The target is a bacterial DUF1353 domain-containing protein.

Target sequence: MKTTAIKVEGIELIVPDFLVDLWPHHLRLDDFPSFCGAGSGLGDAIVPEKCWGLVLSPACFIHDISWLVCEASWAGFHQSNSMFVHNMLALNSRSRWLLKQLRAYRIVSYFNAVDTVGAHYFWADKKHARAADPLAIAGVRSRLDRLGITAT

Starting binder sequence: NDDGDLSDEAYEALDRLADAMERLAESDNIEGDVPAVLDAYDDVMSNLSDGELKYQARRLVNDFLEEVVRSQ

Co-folded model of the target and the binder:
């Protein structure tokens, strides 16, 4: 899956290429809609919305999309999870050093859980074999439009 | 389990602990600066609920103090 680094509020996030033009610029990172936990319906159900006050939802948002649009393979699964831990740590980059370390330990445990237990959920919900399948992208766009979070 | 918001009191206690640990790490008077770390540590332990954050904070401070003592 092809990815691009974008900078949002000074924070570097890794996203699937198609999401660059769809990024919801009207949303604040610290007040992002809920995409973590059971409400996501995906393998990040064990990831909380907040990690001791740090909002993780932007990373969960990217991860949910990455799972839907990556190749139906272990390589696609692990790449999406690697992006997830990168993005969570990027959100943690502004934390003061003590809390940054404590949050980082917790974030790594979320990644490990997603990268192991999450495989069950990934394969159960995976519908498209090809990376960036146009039908998968259209499904993502339709879902975001229904949630009212895409840019016009 | 201990996911969610972090209270203002907990943030303030963690900030005081971070300040005390920074001071001790750069200190010319290790014995004189340890009490401030221990006092701030006690405040953090009092302001965190039992759970993973409290456990990890305890381990981090204990490891830090062991390293400071070993460096003498």
């Amino acid at each position: 899956m092809k990815t691009t680094a974008i900078k949002v509020e000074g924070i570097e996030l890794i996203v699937p290429d198609f999401l660059v033009d769809l990024w919801p610029h009207h949303l604040r990172l610290d007040d992002f809609p809920s995409f973590c936990g059971a409400g996501s319906g995906l393998g990040d159900a064990i990831v909380p919305e907040k990690c001791w006050g740090l909002v993780l939802s932007p990373a969960c948002f990217i991860h949910d999309i990455s799972w839907l649009v990556c190749e139906a393979s272990w390589a696609g699964f692990h790449q999406s999870n690697s992006m997830f831990v990168h993005n969570m740590l990027a959100l943690n980059s502004r934390s003061r050093w003590l809390l940054k370390q404590l949050r980082a330990y917790r974030i790594v445990s979320y990644f490990n859980a997603v990268d192991t237990v999450g495989a069950h959920y990934f394969w159960a919900d995976k519908k498209h074999a090809r990376a960036a399948d146009p039908l998968a992208i259209a499904g993502v766009r339709s879902r975001l439009d229904r949630l009212g979070i895409t840019a016009t | 389990n201990d996911d969610g918001d972090l209270s203002d009191e907990a943030y303030e206690a963690l900030d005081r602990l971070a300040d005390a640990m920074e001071r001790l790490a750069e200190s010319d008077n290790i014995e004189g600066d340890v009490p401030a770390v221990l006092d701030a540590y006690d405040d953090v332990m009092s302001n965190l609920s039992d759970g993973e954050l409290k456990y990890q904070a305890r381990r981090l401070v204990n490891d830090f103090l062991e390293e400071v003592v070993r460096s003498q």

Every structure and every effect on binding described here is inferred by computation, not observed in an experiment.

## Mutant 1: L6T

Binder residue L6 sits in the loop before helix 1 and rests against the target's L99. What happens when L6T puts a threonine there?

The mutant ranks far worse than the starting design, which remains the working design. The complex can no longer be modelled with confidence. Threonine is shorter and more polar than leucine, so it probably makes a poor cover for the hydrophobic L99.

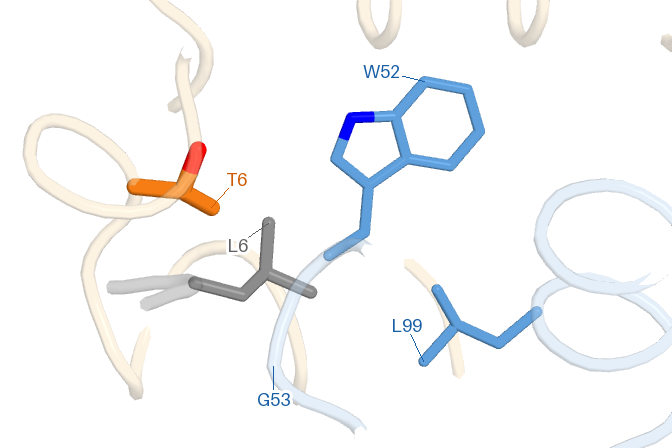
L6T near target W52, G53 and L99, with the old side chain in gray, the new one in orange and target residues in blue. In every panel, a dashed line is a polar contact in that particular model; only those that persist from model to model count as bonds in the text.

## Mutant 2: L60Y

On binder helix 3, L60 lies against target L98, Q101 and L102. How does the aromatic ring of L60Y fare on this patch?

Predicted binding is about the same, and leucine stays. Y60 keeps all three partners and also reaches target W97, while binder A57 loses touch with L102. The wider contact may be offset by that loss, or by the cost of bringing a hydroxyl onto a largely nonpolar surface.

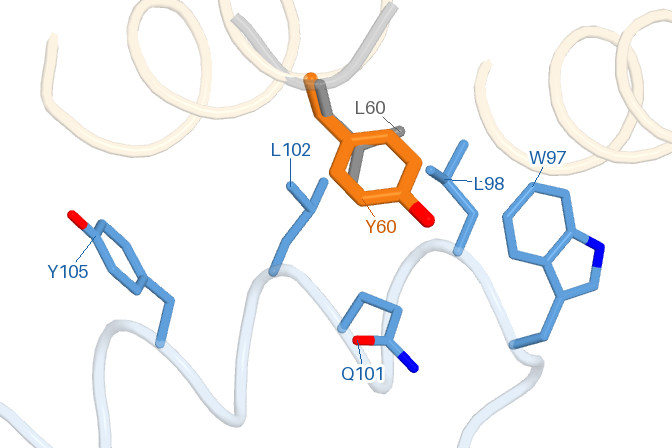
L60Y with target W97, L98, Q101, L102 and Y105.

## Mutant 3: N1Q

The binder's first residue, N1, makes no lasting contact with the target. Does lengthening it with N1Q matter?

The ranking hardly moves, and the mutation is not kept. Q1 finds no regular partner either, so exchanging one amide for another at this loose end seems to leave the interface alone.

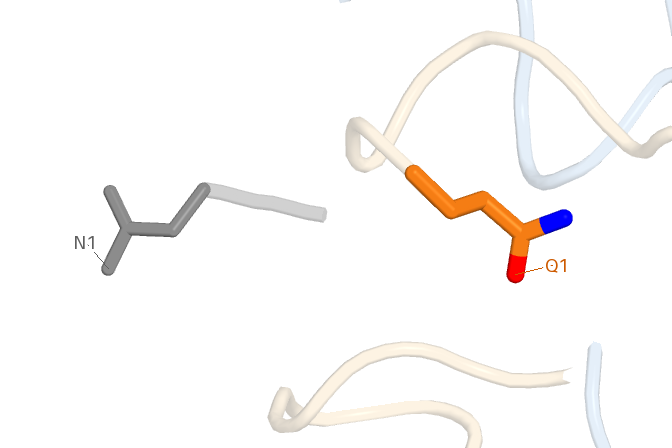
N1Q, with the old binder laid onto the new pose and no target residue near enough to draw.

## Mutant 4: L17W

L17, on binder helix 1, touches target L98. What does the much bulkier side chain of L17W do?

By the score, this mutant is level with the working design, so L17 remains. W17 still meets only L98. Elsewhere, binder L6 gains contact with target W52 and binder D50 forms a hydrogen bond to it, while A57 leaves target L102. The site apparently has room for the ring but little use for it.

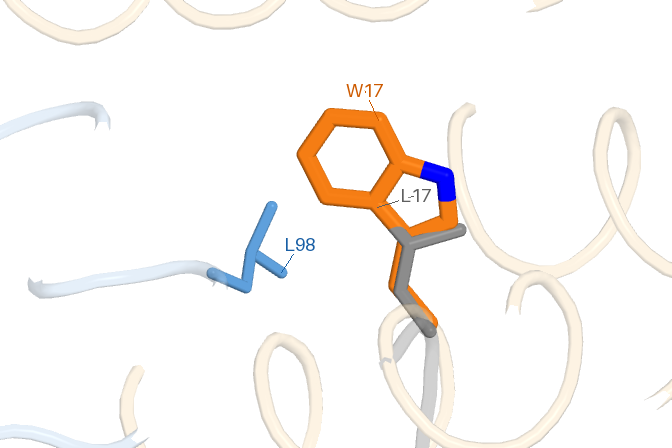
L17W beside target L98.

## Mutant 5: D3L, E22W and L60T

Binder loop residue D3 forms a salt bridge with target R106. E22, on helix 1, pairs with target R96 and both touches and hydrogen-bonds to W97, while L60 covers L98, Q101 and L102. What comes of combining D3L, E22W and L60T?

Predicted binding is far weaker, with no reliable placement of the binder, and all three are dropped. Two salt bridges are removed and a hydrophobic side chain shrinks. Any of these could contribute, and the mutant cannot separate them.

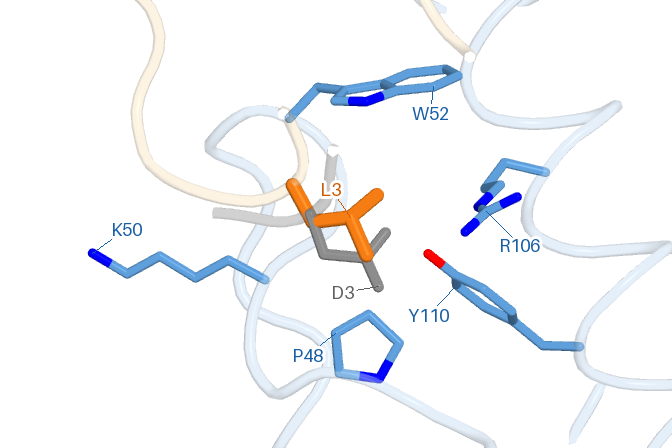
D3L with target P48, K50, W52, R106 and Y110.

## Mutant 6: A18V

The methyl group of A18, on binder helix 1, nestles against target W97 and L98. How does the larger A18V compare?

It ranks worse and is set aside. The modelled complex is too uncertain to show new contacts. A plausible reading is that the helix passes very close to the target here, leaving little space for a branched side chain.

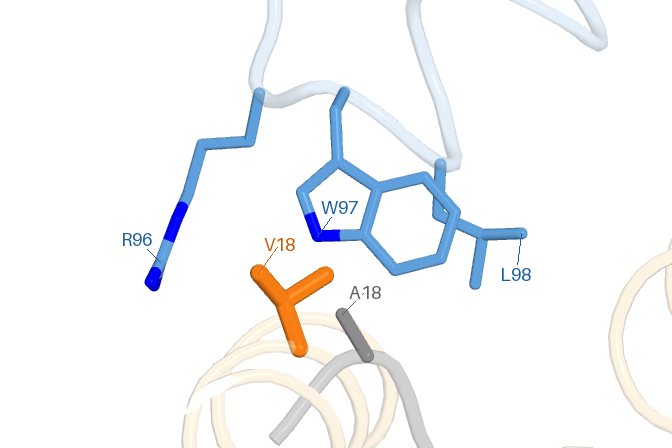
A18V with target R96, W97 and L98.

## Mutant 7: D3L, A18L and L53V

D3 pairs with target R106, A18 faces W97 and L98, and L53 on binder helix 3 touches target W52 and L102. Where do D3L, A18L and L53V together leave the design?

The result is far inferior by the score, and the working design is unchanged. No dependable binding geometry emerges. Crowding at position 18 would agree with A18V, but the shorter reach of V53 and the missing charge at position 3 are also possible causes.

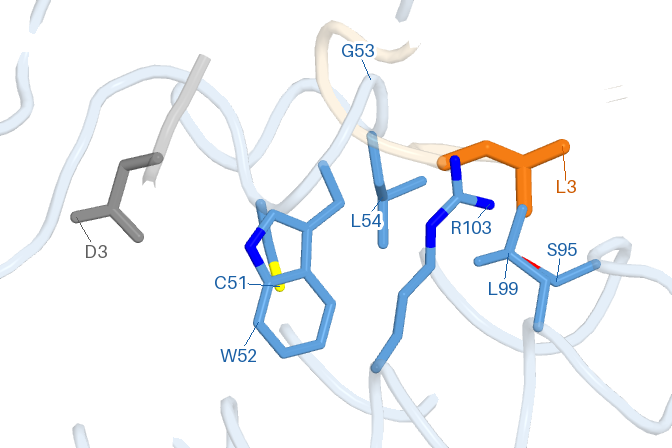
D3L, with the mutant laid onto the earlier pose, near target C51, W52, G53, L54, S95, L99 and R103.

## Mutant 8: D3V

D3V, made alone, removes the aspartate that pairs with target R106. What is that salt bridge worth?

Predicted binding is essentially unchanged, and D3 is retained. V3 settles against target C51 and W52 instead. Nonpolar contact with this target loop may make up for the lost charge pair, or the pair may contribute little to begin with.

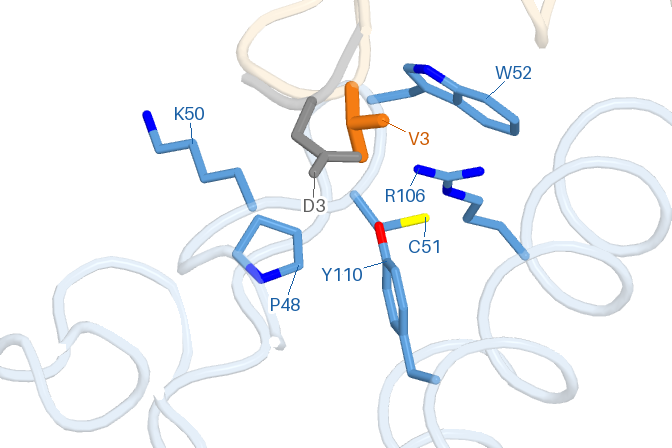
D3V with target P48, K50, C51, W52, R106 and Y110.

## Mutant 9: Q56V

Q56, on binder helix 3, only grazes target L102 and Y105. What follows when Q56V makes it shorter and hydrophobic?

The mutant ranks far worse and is discarded, its position on the target now uncertain. Glutamine's light contacts do not explain so large an effect. Valine branches close to the backbone and is less at home in a helix, which may play a part.

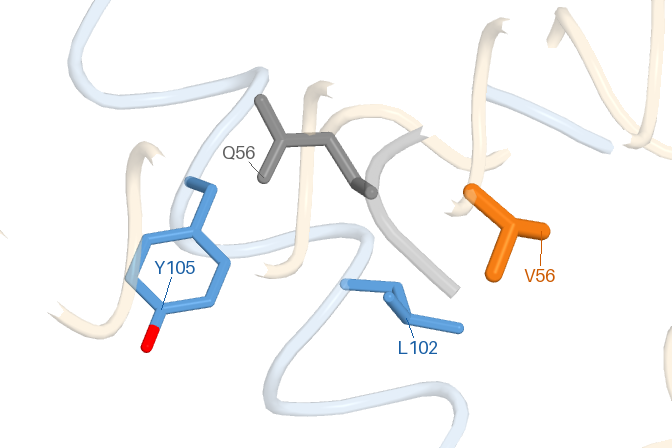
Q56V, with the mutant laid onto the earlier pose, beside target L102 and Y105.

## Mutant 10: D19E

D19, on binder helix 1, makes a salt bridge with target R96. D19E keeps the charge and adds one methylene group. Does the length matter?

Predicted binding is weaker, so aspartate stays. With no trustworthy model of the complex, the fate of the bridge is unknown. The shorter side chain may simply hold its carboxylate at a better distance from R96.

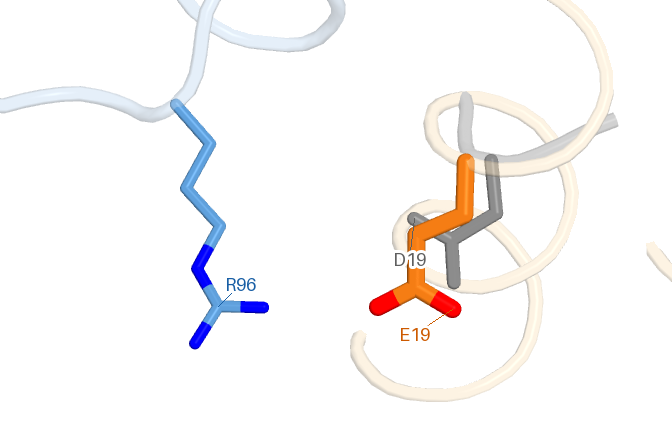
D19E beside target R96.

## Mutant 11: L6I, Y11M and L53V

Binder L6 and Y11, the latter on helix 1, both touch target L99, and Y11 also hydrogen-bonds to R103. L53 contacts target W52 and L102. L6I, Y11M and L53V all introduce hydrophobic residues. How does the set perform?

By the score it is far inferior, and none is carried forward. The binder's placement becomes unreliable. Methionine lacks tyrosine's hydroxyl, and both leucines give way to differently branched shapes. Hydrophobicity alone seems insufficient, though no single mutation can be blamed.

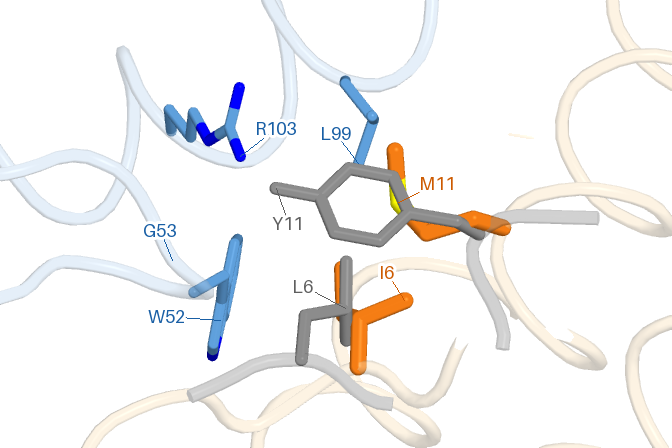
Y11M and L6I with target W52, G53, L99 and R103.

## Mutant 12: D3A

D3A trims the binder's partner for target R106 to a methyl group. How does the design respond?

It ranks about the same, and the working design keeps D3. A3 touches target P48, and its backbone hydrogen-bonds to that of target W52. As with valine, the binder loop appears able to trade the salt bridge for other contacts.

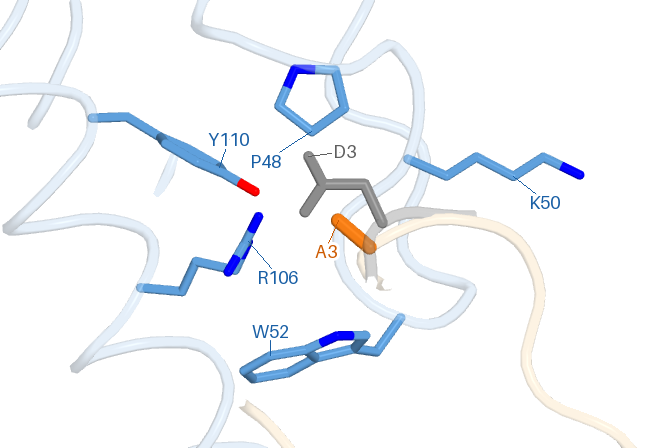
D3A with target P48, K50, W52, R106 and Y110.

## Mutant 13: Q56F

Q56F places an aromatic ring where binder Q56 brushes target L102 and Y105. What does the ring bring?

Predicted binding is far weaker, no convincing complex is found, and Q56 stays. Both a small and a large hydrophobic replacement have now fared badly, so valine's branching cannot be the whole story. Glutamine's polar, flexible side chain may matter in a way its contacts do not reveal.

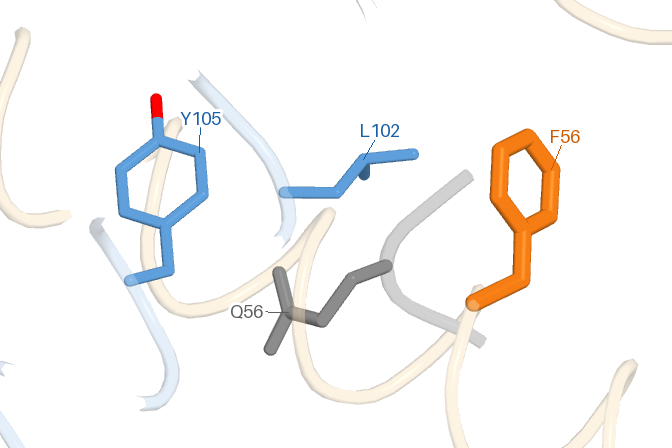
Q56F, with the mutant laid onto the earlier pose, beside target L102 and Y105.

## Mutant 14: L60F

Binder L60 rests on target L98, Q101 and L102. L60F offers these residues tyrosine's ring without its hydroxyl. How does it rank?

It ranks far better and becomes the working design. F60 keeps those partners and adds target W97. Binder A57 loses L102, while D3 now leans on target W52 and hydrogen-bonds to it, including backbone to backbone.

Tyrosine reached the same target residues and also cost the A57 contact, yet gained nothing. The likely lesson is that this patch rewards a broad ring, provided it does not also have to accommodate a polar group.

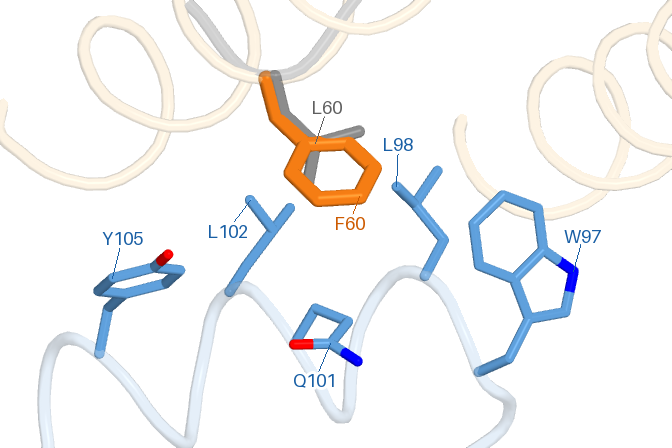
L60F with target W97, L98, Q101, L102 and Y105.

## Mutant 15: A18G, L38R and R59V

Binder A18 touches target W97 and L98, whereas L38 on helix 2 and R59 on helix 3 have no regular target partners. What do A18G, L38R and R59V do to the design carrying F60?

The mutant is superior by the score, and all three mutations join the working design. G18 only skims W97 and L98, R38 and V59 stay clear of the target, and binder E22 loses its hydrogen bond to W97.

These contacts do not account for the gain. Relief of crowding at position 18 would fit the valine and leucine mutants, but the other two mutations could act through the binder's own fold, so the credit belongs to the group.

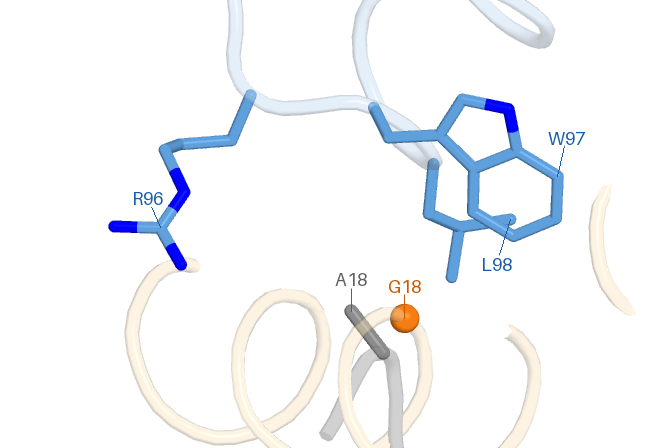
A18G with target R96, W97 and L98.

## Mutant 16: L17F, E52D and L53A

Binder L17 touches target L98. On helix 3, binder E52 lies against target W52 and R106, forming a salt bridge with the arginine, and L53 contacts target W52 and L102. What is the effect of L17F, E52D and L53A?

Predicted binding is far weaker, the docking is uncertain, and the set is dropped. Position 17 accepted tryptophan in an earlier design, so suspicion falls more on the two shortened side chains, which may no longer reach their partners. Neither is tested alone.

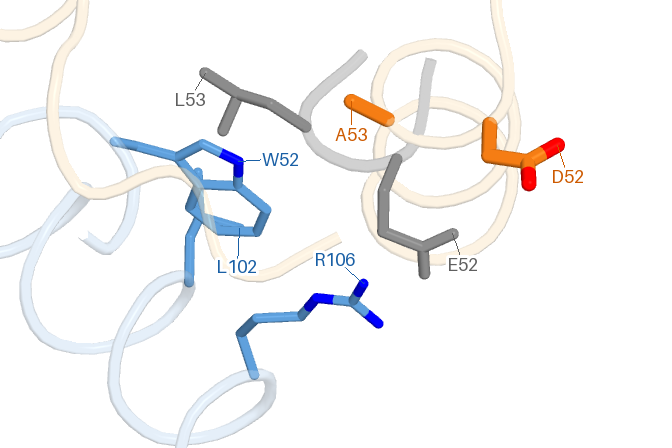
L53A and E52D, with the mutant laid onto the earlier pose, near target W52, L102 and R106.

## Mutant 17: N1S, D3P and Q56A

In the working design, N1 lightly brushes target I46, P48, R106 and Y110. D3 touches target P48, W52 and R106, pairing with R106 and hydrogen-bonding to Y110, and Q56 rests on target Y105. How do N1S, D3P and Q56A fare?

They rank far worse and are not adopted. The model gives no firm placement. Losing Q56 fits the earlier results at that position, but proline also removes D3's polar contacts and restricts the loop's backbone, so the cause remains open.

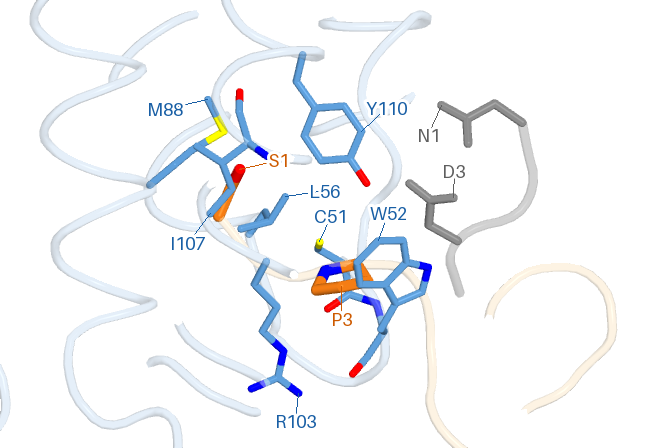
D3P and N1S, with the mutant laid onto the earlier pose, near target C51, W52, L56, M88, R103, I107 and Y110.

## Mutant 18: F64Y

F64, on binder helix 3, lies against target W97. What difference does the hydroxyl added by F64Y make?

The score is about even, and phenylalanine is kept. Y64 maintains the contact with W97. In contrast to position 60, the two rings seem interchangeable here, perhaps because the hydroxyl can point toward water.

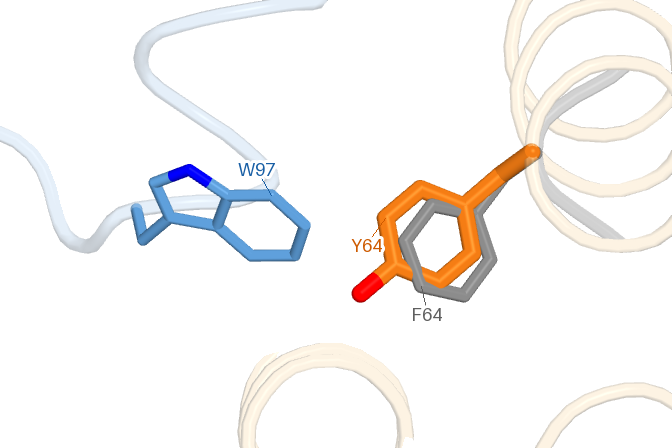
F64Y beside target W97.

## Mutant 19: N1Q, E52M and Q56V

Binder N1 skims target I46, P48, R106 and Y110. Binder E52 touches target W52 and pairs with R106, and Q56 contacts target Y105. What happens with N1Q, E52M and Q56V together?

This mutant is far inferior by the score, with no dependable model of the complex, and the working design stands. In the starting design N1Q was neutral and Q56V alone was very costly, making valine a likely contributor. Methionine's inability to form the salt bridge may add to the loss.

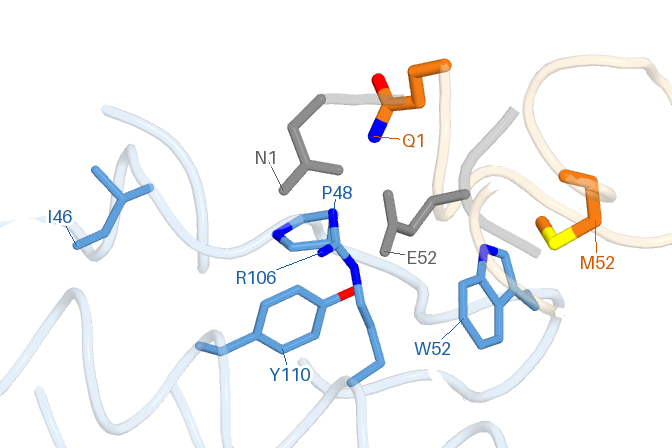
N1Q and E52M, with the mutant laid onto the earlier pose, near target I46, P48, W52, R106 and Y110.

## What does this target want from a binder?

The best design overall is mutant 15, which carries A18G, L38R, R59V and L60F. It ranks far better than the starting design, and its interface is predicted with confidence.

Final binder sequence: NDDGDLSDEAYEALDRLGDAMERLAESDNIEGDVPAVRDAYDDVMSNLSDGELKYQARVFVNDFLEEVVRSQ

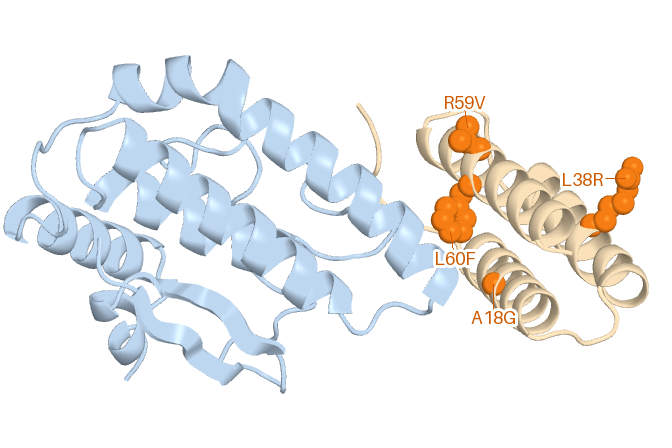
The final complex, with the target in pale blue, the binder in pale orange and side chains that differ from the start as orange spheres.

The predictions favor close nonpolar cover of target W97, L98, L99 and L102. The clearest gain comes from phenylalanine at binder position 60, where tyrosine does no better than leucine. Binder L17, M21, E22 and F64 surround the W97 and L98 patch, with tryptophan tolerated at 17 and tyrosine at 64. Position 18 appears to need a very small residue, alanine or glycine. Binder L6, Y11 and L14 cover target L99, and L53 spans target W52 and L102. Every mutant that replaces L6 or L53 ranks far worse, although only L6T isolates such a change.

Around this core, the models favor acidic binder residues facing the target's positive charges: D5 with K50, D19 with R96, and D3 and E52 with R106. Aspartate is preferred to glutamate at 19, while position 3 accepts alanine or valine in the starting design. The backbone of binder G4 hydrogen-bonds to target W52 and G53, and glutamine is the favored residue at 56, against target Y105.

The predictions argue against a short polar side chain at 6, added bulk at 18, a longer acid at 19 and hydrophobic replacements at 56, however slight that glutamine's contacts may look.